A nanobody against an integrase-like protein from Micromonosporaceae

One helical glutamate stands out at this site on the Micromonosporaceae integrase-like protein: three consecutive residues of the starting nanobody's CDR3 loop meet it, two through backbone hydrogen bonds. All structures and binding effects here are computed, not measured.

Target: MARPELPIGTWGNIRTQKLGANRFRARARFRDYDGKTRDIEATGTTGPAAARALKVKLRDRTTPNDDEITRETRVSTLADLWIEEITTEERIAPQTIQRYETSTRNAILPALGNLRIREASVGRLDRFLRDTAKDRPSAAKGAKVVLSQMFALAVRDPHQPGTRHRPAPQTPPRCRRPH

Starting nanobody: QVQLVESGGGLVQAGGSLRLSCAASGNVYPYSTMGWYRQTPGSQRELVATIERKGFFWAGNTNYVDSVKGRFTISGDNAKNTVYLQMSSLKPEDTAVYYCNLIAYLRRRRLIYNYWGQGTQVTVSS

This is the structural model for those sequences.
């Protein structure tokens, strides 16, 4: 019930245990980003070696390269990172961010969310927008705005393979729908 | 910024049911956990139930404190950005102020935001 609460993305004391000759285990509690505390462990040939391996594991679990956007990243993951980015930049009104979130959840993710970025060609995105506009023209306009901004994040991410220029400035449309 | 507004509290007889609602307004955080905590005077807030947000959906893991398992169910409504706590088979010891909580994890910025609602009273009479 009442247990010590670690800050999210942090770990407690590292404990080591000898398992046998030249075999040691290091363990620590880690407060994961979903709010759960988990035991993470690593092994090594000495106590200090196991502890070093565990520190690497814990740091890799929280480092920015877990959030790297590549051509293999799914559109659903790109959408998550994009919403986080525009939220933390605080340039866009919360009501507008909620409209973007709704458009993403209801229009984009069902059709495109499982695609990898390399599969989301201009032609495929245009087809999606045309198909959506047949029955839901207002949803298609909203989705076009979101897709444009979302994929701009993928271009300007410094960890994106093959990126050779900085993306356009992040100036969101102010209460304007495209088209 | 997020504001959390709880509703659905009140007085109920032992064995009865209540449904608490927590509406989140403002910024959207795809890596987050929402939940319910409760507190009696003189005690620390205790966890009751949590539900994970996985991207744009309340479809991740749920978690409950042992004393409410089988009686309470947490769920989310993506369209309303709202989380519910269905409480059944209520007991006098469930009497407390129930607080909605949102913990948002900004993975790229390595930041954590922690938001609380104002609380709603639940009173279970014998």

That glutamate is the target's Glu84. Numbering runs sequentially along each chain, without an antibody scheme. Each mutant is built on, and compared with, the best design so far.

1. Arginine goes in place of Tyr31 in CDR1, and leucine in place of Phe56 in CDR2. The tyrosine hydrogen-bonds to target Asp80, while the phenylalanine spans a patch including target Ile83, Glu101, Thr104 and Arg105. Predicted binding is improved, and both substitutions are kept. The pose shifts, Arg31 finds no steady partner, and Leu56 retains the last three contacts. Neither substitution can yet be credited alone.

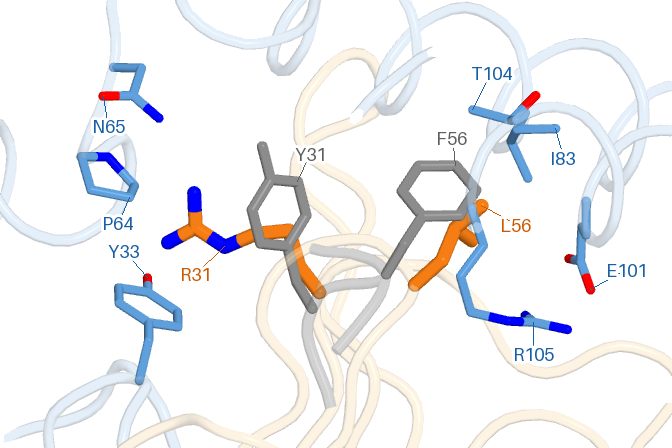
Arg31 and Leu56 (orange) replace tyrosine and phenylalanine (gray), with target residues including Ile83, Glu101 and Arg105 in blue. Here and below, any dashes link polar atoms that lie close in one sampled model; the text counts only contacts that most of the models share.

2. Phenylalanine takes the place of CDR3's Leu106, which packs against target Glu84. The mutant underperforms in silico and is dropped. It cannot be placed reliably on the target; perhaps a rigid ring fits poorly against this helix.

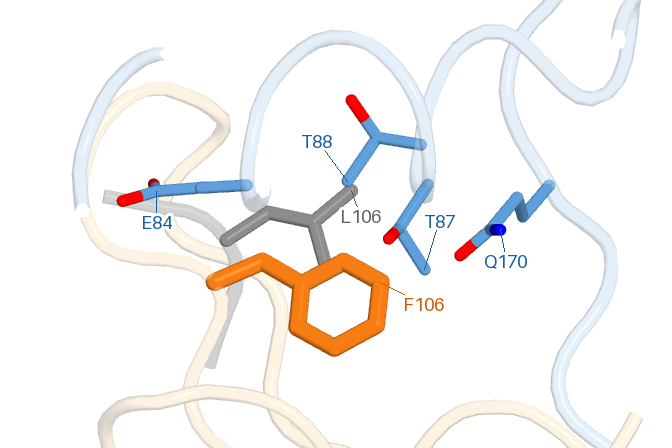
Phenylalanine for Leu106, with target Glu84, Thr87 and Thr88.

3. This mutant has proline in place of CDR2's Arg53, which lies near the like-charged target Arg105, and methionine in place of Leu106, the neighbor of target Glu84. Predicted affinity decreases sharply, so neither stays. The binding position becomes uncertain. Proline may distort the loop, but either substitution could be responsible.

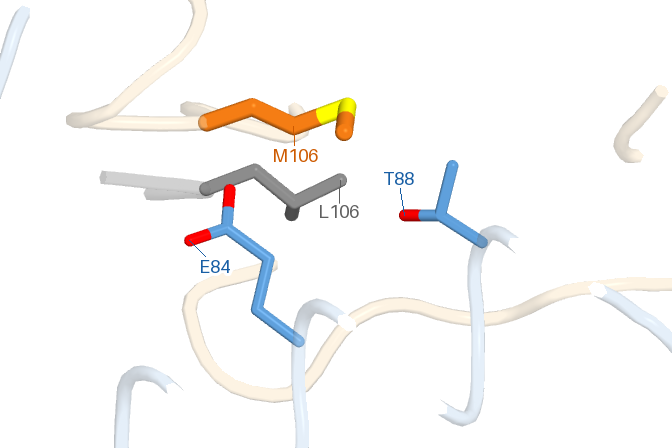
Methionine for Leu106, with target Glu84 and Thr88.

4. Threonine alone goes in place of Arg53, beside target Arg105. Predicted binding is reduced, no dependable pose emerges, and arginine remains. Its salt bridge to target Glu101, seen in the starting design, may be worth more than relief from charge repulsion.

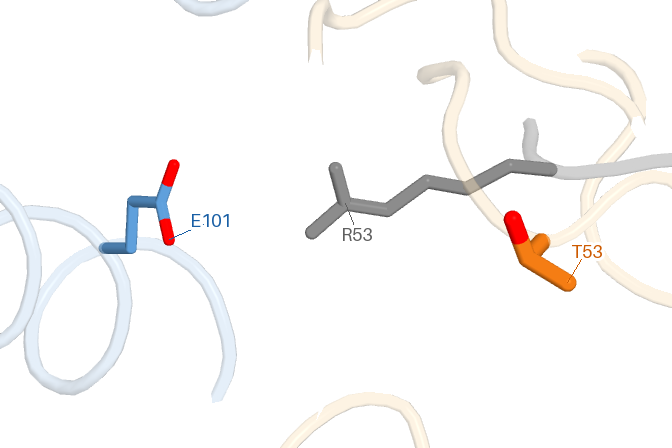
Threonine for Arg53, overlaid on the earlier pose, with target Glu101.

5. Leucine goes in place of CDR1's Tyr29, which rests on target Glu84 and Thr87. The modelled interface improves, and leucine is carried forward. It keeps both contacts, while a shifted pose brings the binder's Leu106 against target Thr88. The smaller side chain may let both loops settle around the helix.

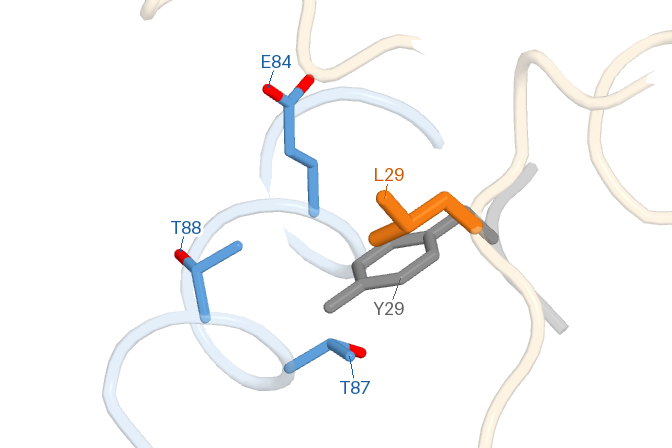
Leucine for Tyr29, with target Glu84, Thr87 and Thr88.

6. CDR1's Asn27 lies against target Pro94 and Ile97; leucine takes its place. This is predicted to destabilize the complex greatly and is discarded. Leucine keeps both neighbors and adds target Thr87, so packing does not explain the loss. The asparagine's hydrogen-bonding amide may matter.

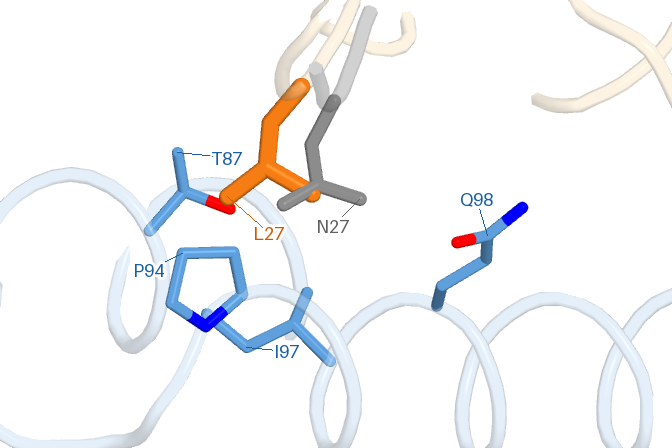
Leucine for Asn27, with target Thr87, Pro94 and Ile97.

7. Isoleucine goes in place of CDR2's Gly55, which only grazes target Asp80. The mutant underperforms badly in silico, and glycine stays. No trustworthy pose results, possibly because a branched side chain lacks room or prevents a turn that glycine allows.

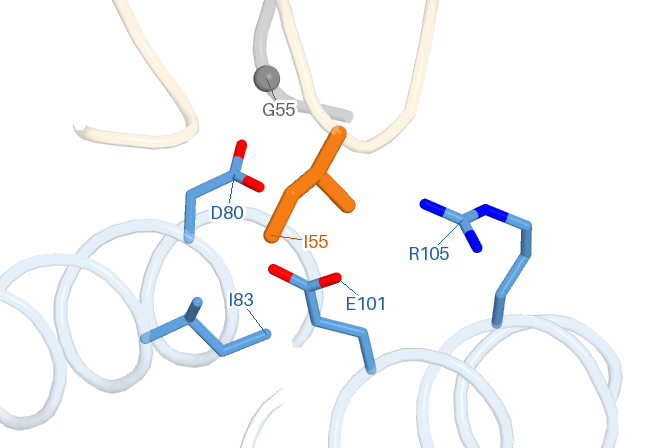
Isoleucine for Gly55, with target Asp80, Ile83, Glu101 and Arg105.

8. CDR1 receives alanine in place of Val28, which brushes target Glu101, and isoleucine in place of Arg31, by now salt-bridged to target Asp66. Predicted affinity decreases, and both are set aside. Ala28 still brushes Glu101, Ile31 scarcely reaches target Tyr33, and the binder's Arg53 loses its bridge to Glu101. Lost charge pairing is a plausible cause, though the substitutions are not separated.

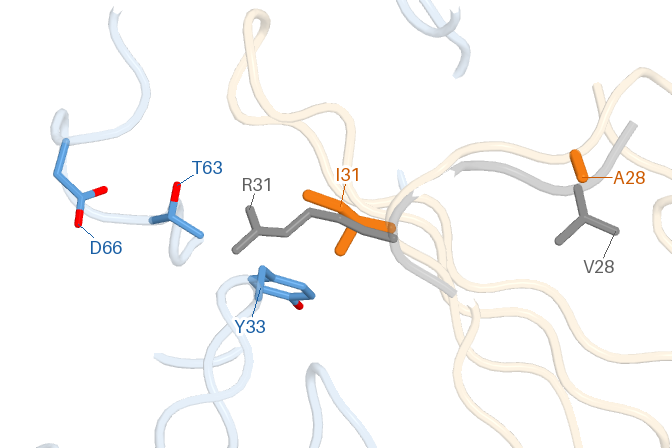
Isoleucine for Arg31, from the mutant also carrying Ala28, with target Tyr33, Thr63 and Asp66.

9. Tyrosine returns in place of Arg31, the partner of target Asp66. Predicted binding is essentially unchanged, and arginine is retained. In a shifted pose, tyrosine packs on target Tyr33 and hydrogen-bonds to target Asp80. Either polar side chain seems to serve, which suggests that Leu56 supplied the first mutant's gain.

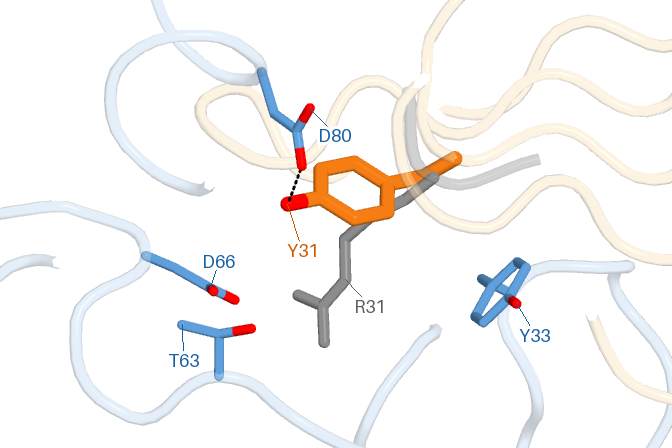
Tyrosine for Arg31, with target Tyr33, Asp66 and Asp80.

10. Leucine goes in place of CDR1's Pro30, which sits on target Asp80 and Ile83. The modelled interface deteriorates severely, so proline stays. The mutant has no convincing pose. Proline probably braces the loop as well as fitting compactly against the helix.

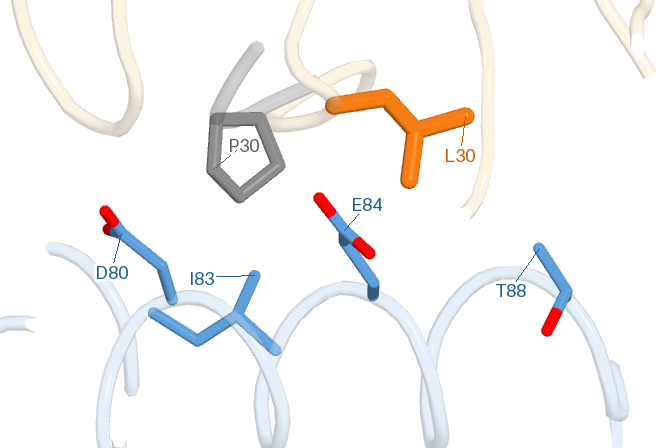
Leucine for Pro30, with target Asp80, Ile83 and Glu84.

11. Valine takes the place of CDR3's Arg107, which forms salt bridges with target Asp66 and Asp80, packs on Leu81 and bonds through its backbone to Glu84. Predicted affinity increases, and valine is adopted. The pose shifts; valine keeps the backbone bond and packs on target Asp66, Asp67 and Leu81, while the binder's Arg31 gains a bridge to Asp80. Two arginines may have been competing for the same acidic patch.

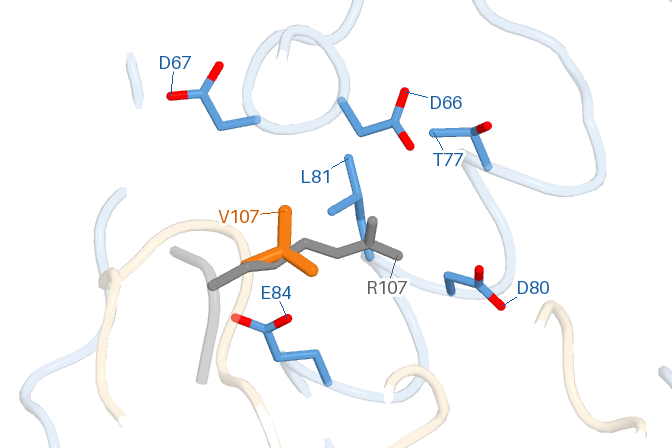
Valine for Arg107, with target Asp66, Asp67, Asp80, Leu81 and Glu84.

12. Valine goes in place of CDR3's Tyr113, which has no lasting target contact. Predicted binding is reduced, and tyrosine remains. Valine finds no partner either, but the pose moves and the binder's Leu106 leaves target Glu84. The effect may be indirect, through the loop's shape.

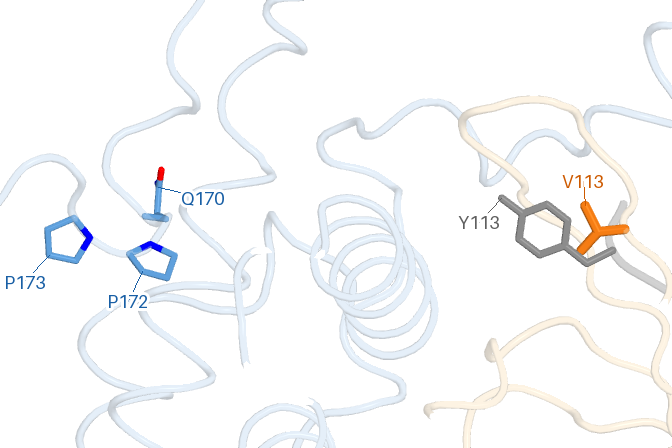
Valine for Tyr113, with target Gln170, Pro172 and Pro173.

13. CDR3's Tyr115 also lacks a regular partner, and phenylalanine takes its place. The mutant performs about equally in silico and is not kept. With a shift in pose, the ring meets target Cys175, but neither this contact nor the lost hydroxyl seems to matter much.

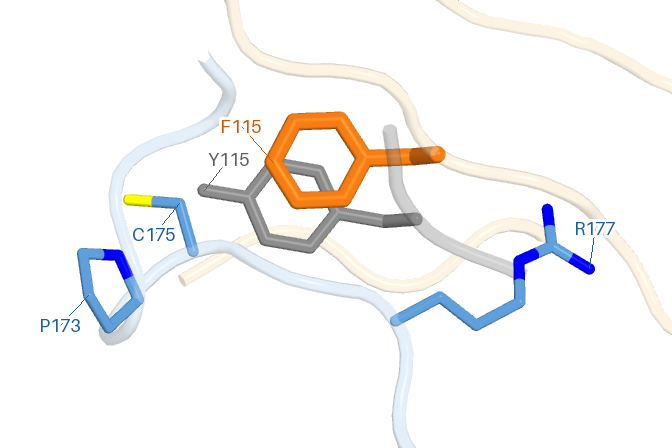
Phenylalanine for Tyr115, with target Pro173, Cys175 and Arg177.

14. Alanine goes in place of CDR2's Phe57, which leans on target Arg105. The substitution is predicted to stabilize the complex and is carried forward. Alanine hardly touches Arg105, but in the adjusted pose the binder's Leu56 trades packing on that arginine and target Ile83 for a backbone hydrogen bond to Arg105. The binder's Tyr105 also bonds to target Thr63. Removing the ring may make room for this arrangement.

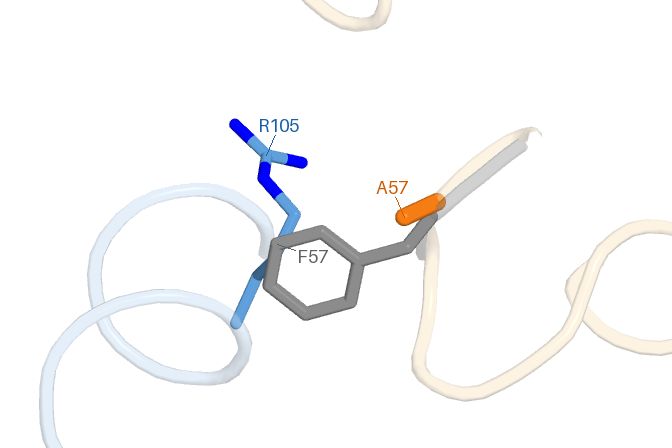
Alanine for Phe57, with the old binder overlaid on the new pose and target Arg105 shown.

15. Serine takes the place of CDR2's Thr50, which touches target Pro7. Predicted affinity holds about level, and threonine stays. Serine loses that contact, and the binder's Tyr105 moves from target Thr63 to Ile8 as the pose shifts. The Pro7 contact appears dispensable.

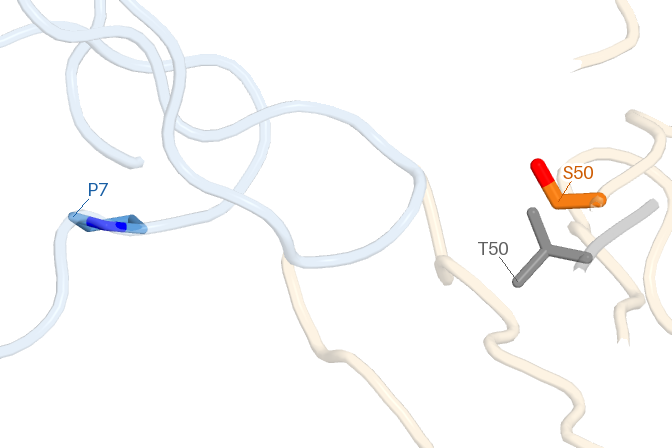
Serine for Thr50, with target Pro7.

16. Phenylalanine goes in place of CDR3's Tyr105, which packs on target Tyr33 and hydrogen-bonds to Thr63. Predicted binding shows no real change, so tyrosine is retained. The pose shifts, the ring rests on target Ile8, and the binder's Arg109 bonds to target Thr88, perhaps offsetting the lost hydroxyl.

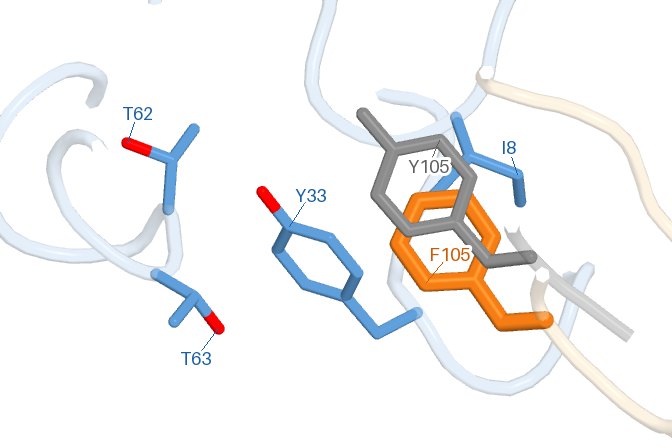
Phenylalanine for the binder's Tyr105, with target Ile8, Tyr33 and Thr63.

The best design overall is mutant 14, carrying Leu29, Arg31, Leu56, Ala57 and Val107. It far outperforms the starting nanobody in silico, and its interface is modelled with confidence.

Final nanobody: QVQLVESGGGLVQAGGSLRLSCAASGNVLPRSTMGWYRQTPGSQRELVATIERKGLAWAGNTNYVDSVKGRFTISGDNAKNTVYLQMSSLKPEDTAVYYCNLIAYLVRRRLIYNYWGQGTQVTVSS

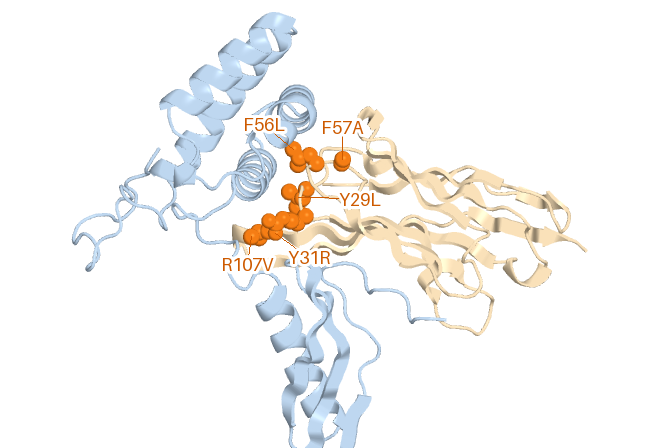
The final complex, with the target pale blue, the binder pale orange and substituted side chains as orange spheres.

The predictions favor compact nonpolar side chains along the target helix bearing Asp80, Leu81 and Glu84: the binder's Leu29, Pro30, Leu106 and Val107, with backbone bonds from positions 107 and 108 to Glu84. Polar groups surround this core. The binder's Asn27 bonds to the backbone of target Pro94, arginine or tyrosine at 31 meets target Asp80, and Arg53 and Arg108 pair with target Glu101 and Asp157, respectively. Near target Arg105, the models prefer leucine at 56 and alanine at 57, while positions 50, 105 and 115 tolerate conservative substitutions.

The predictions argue against aromatic rings at binder positions 29, 57 and 106, a second arginine at 107, and branched hydrophobic replacements for Asn27, Pro30 or Gly55. They also discourage shortening Arg53 or Tyr113, even though that tyrosine makes no steady contact with the target.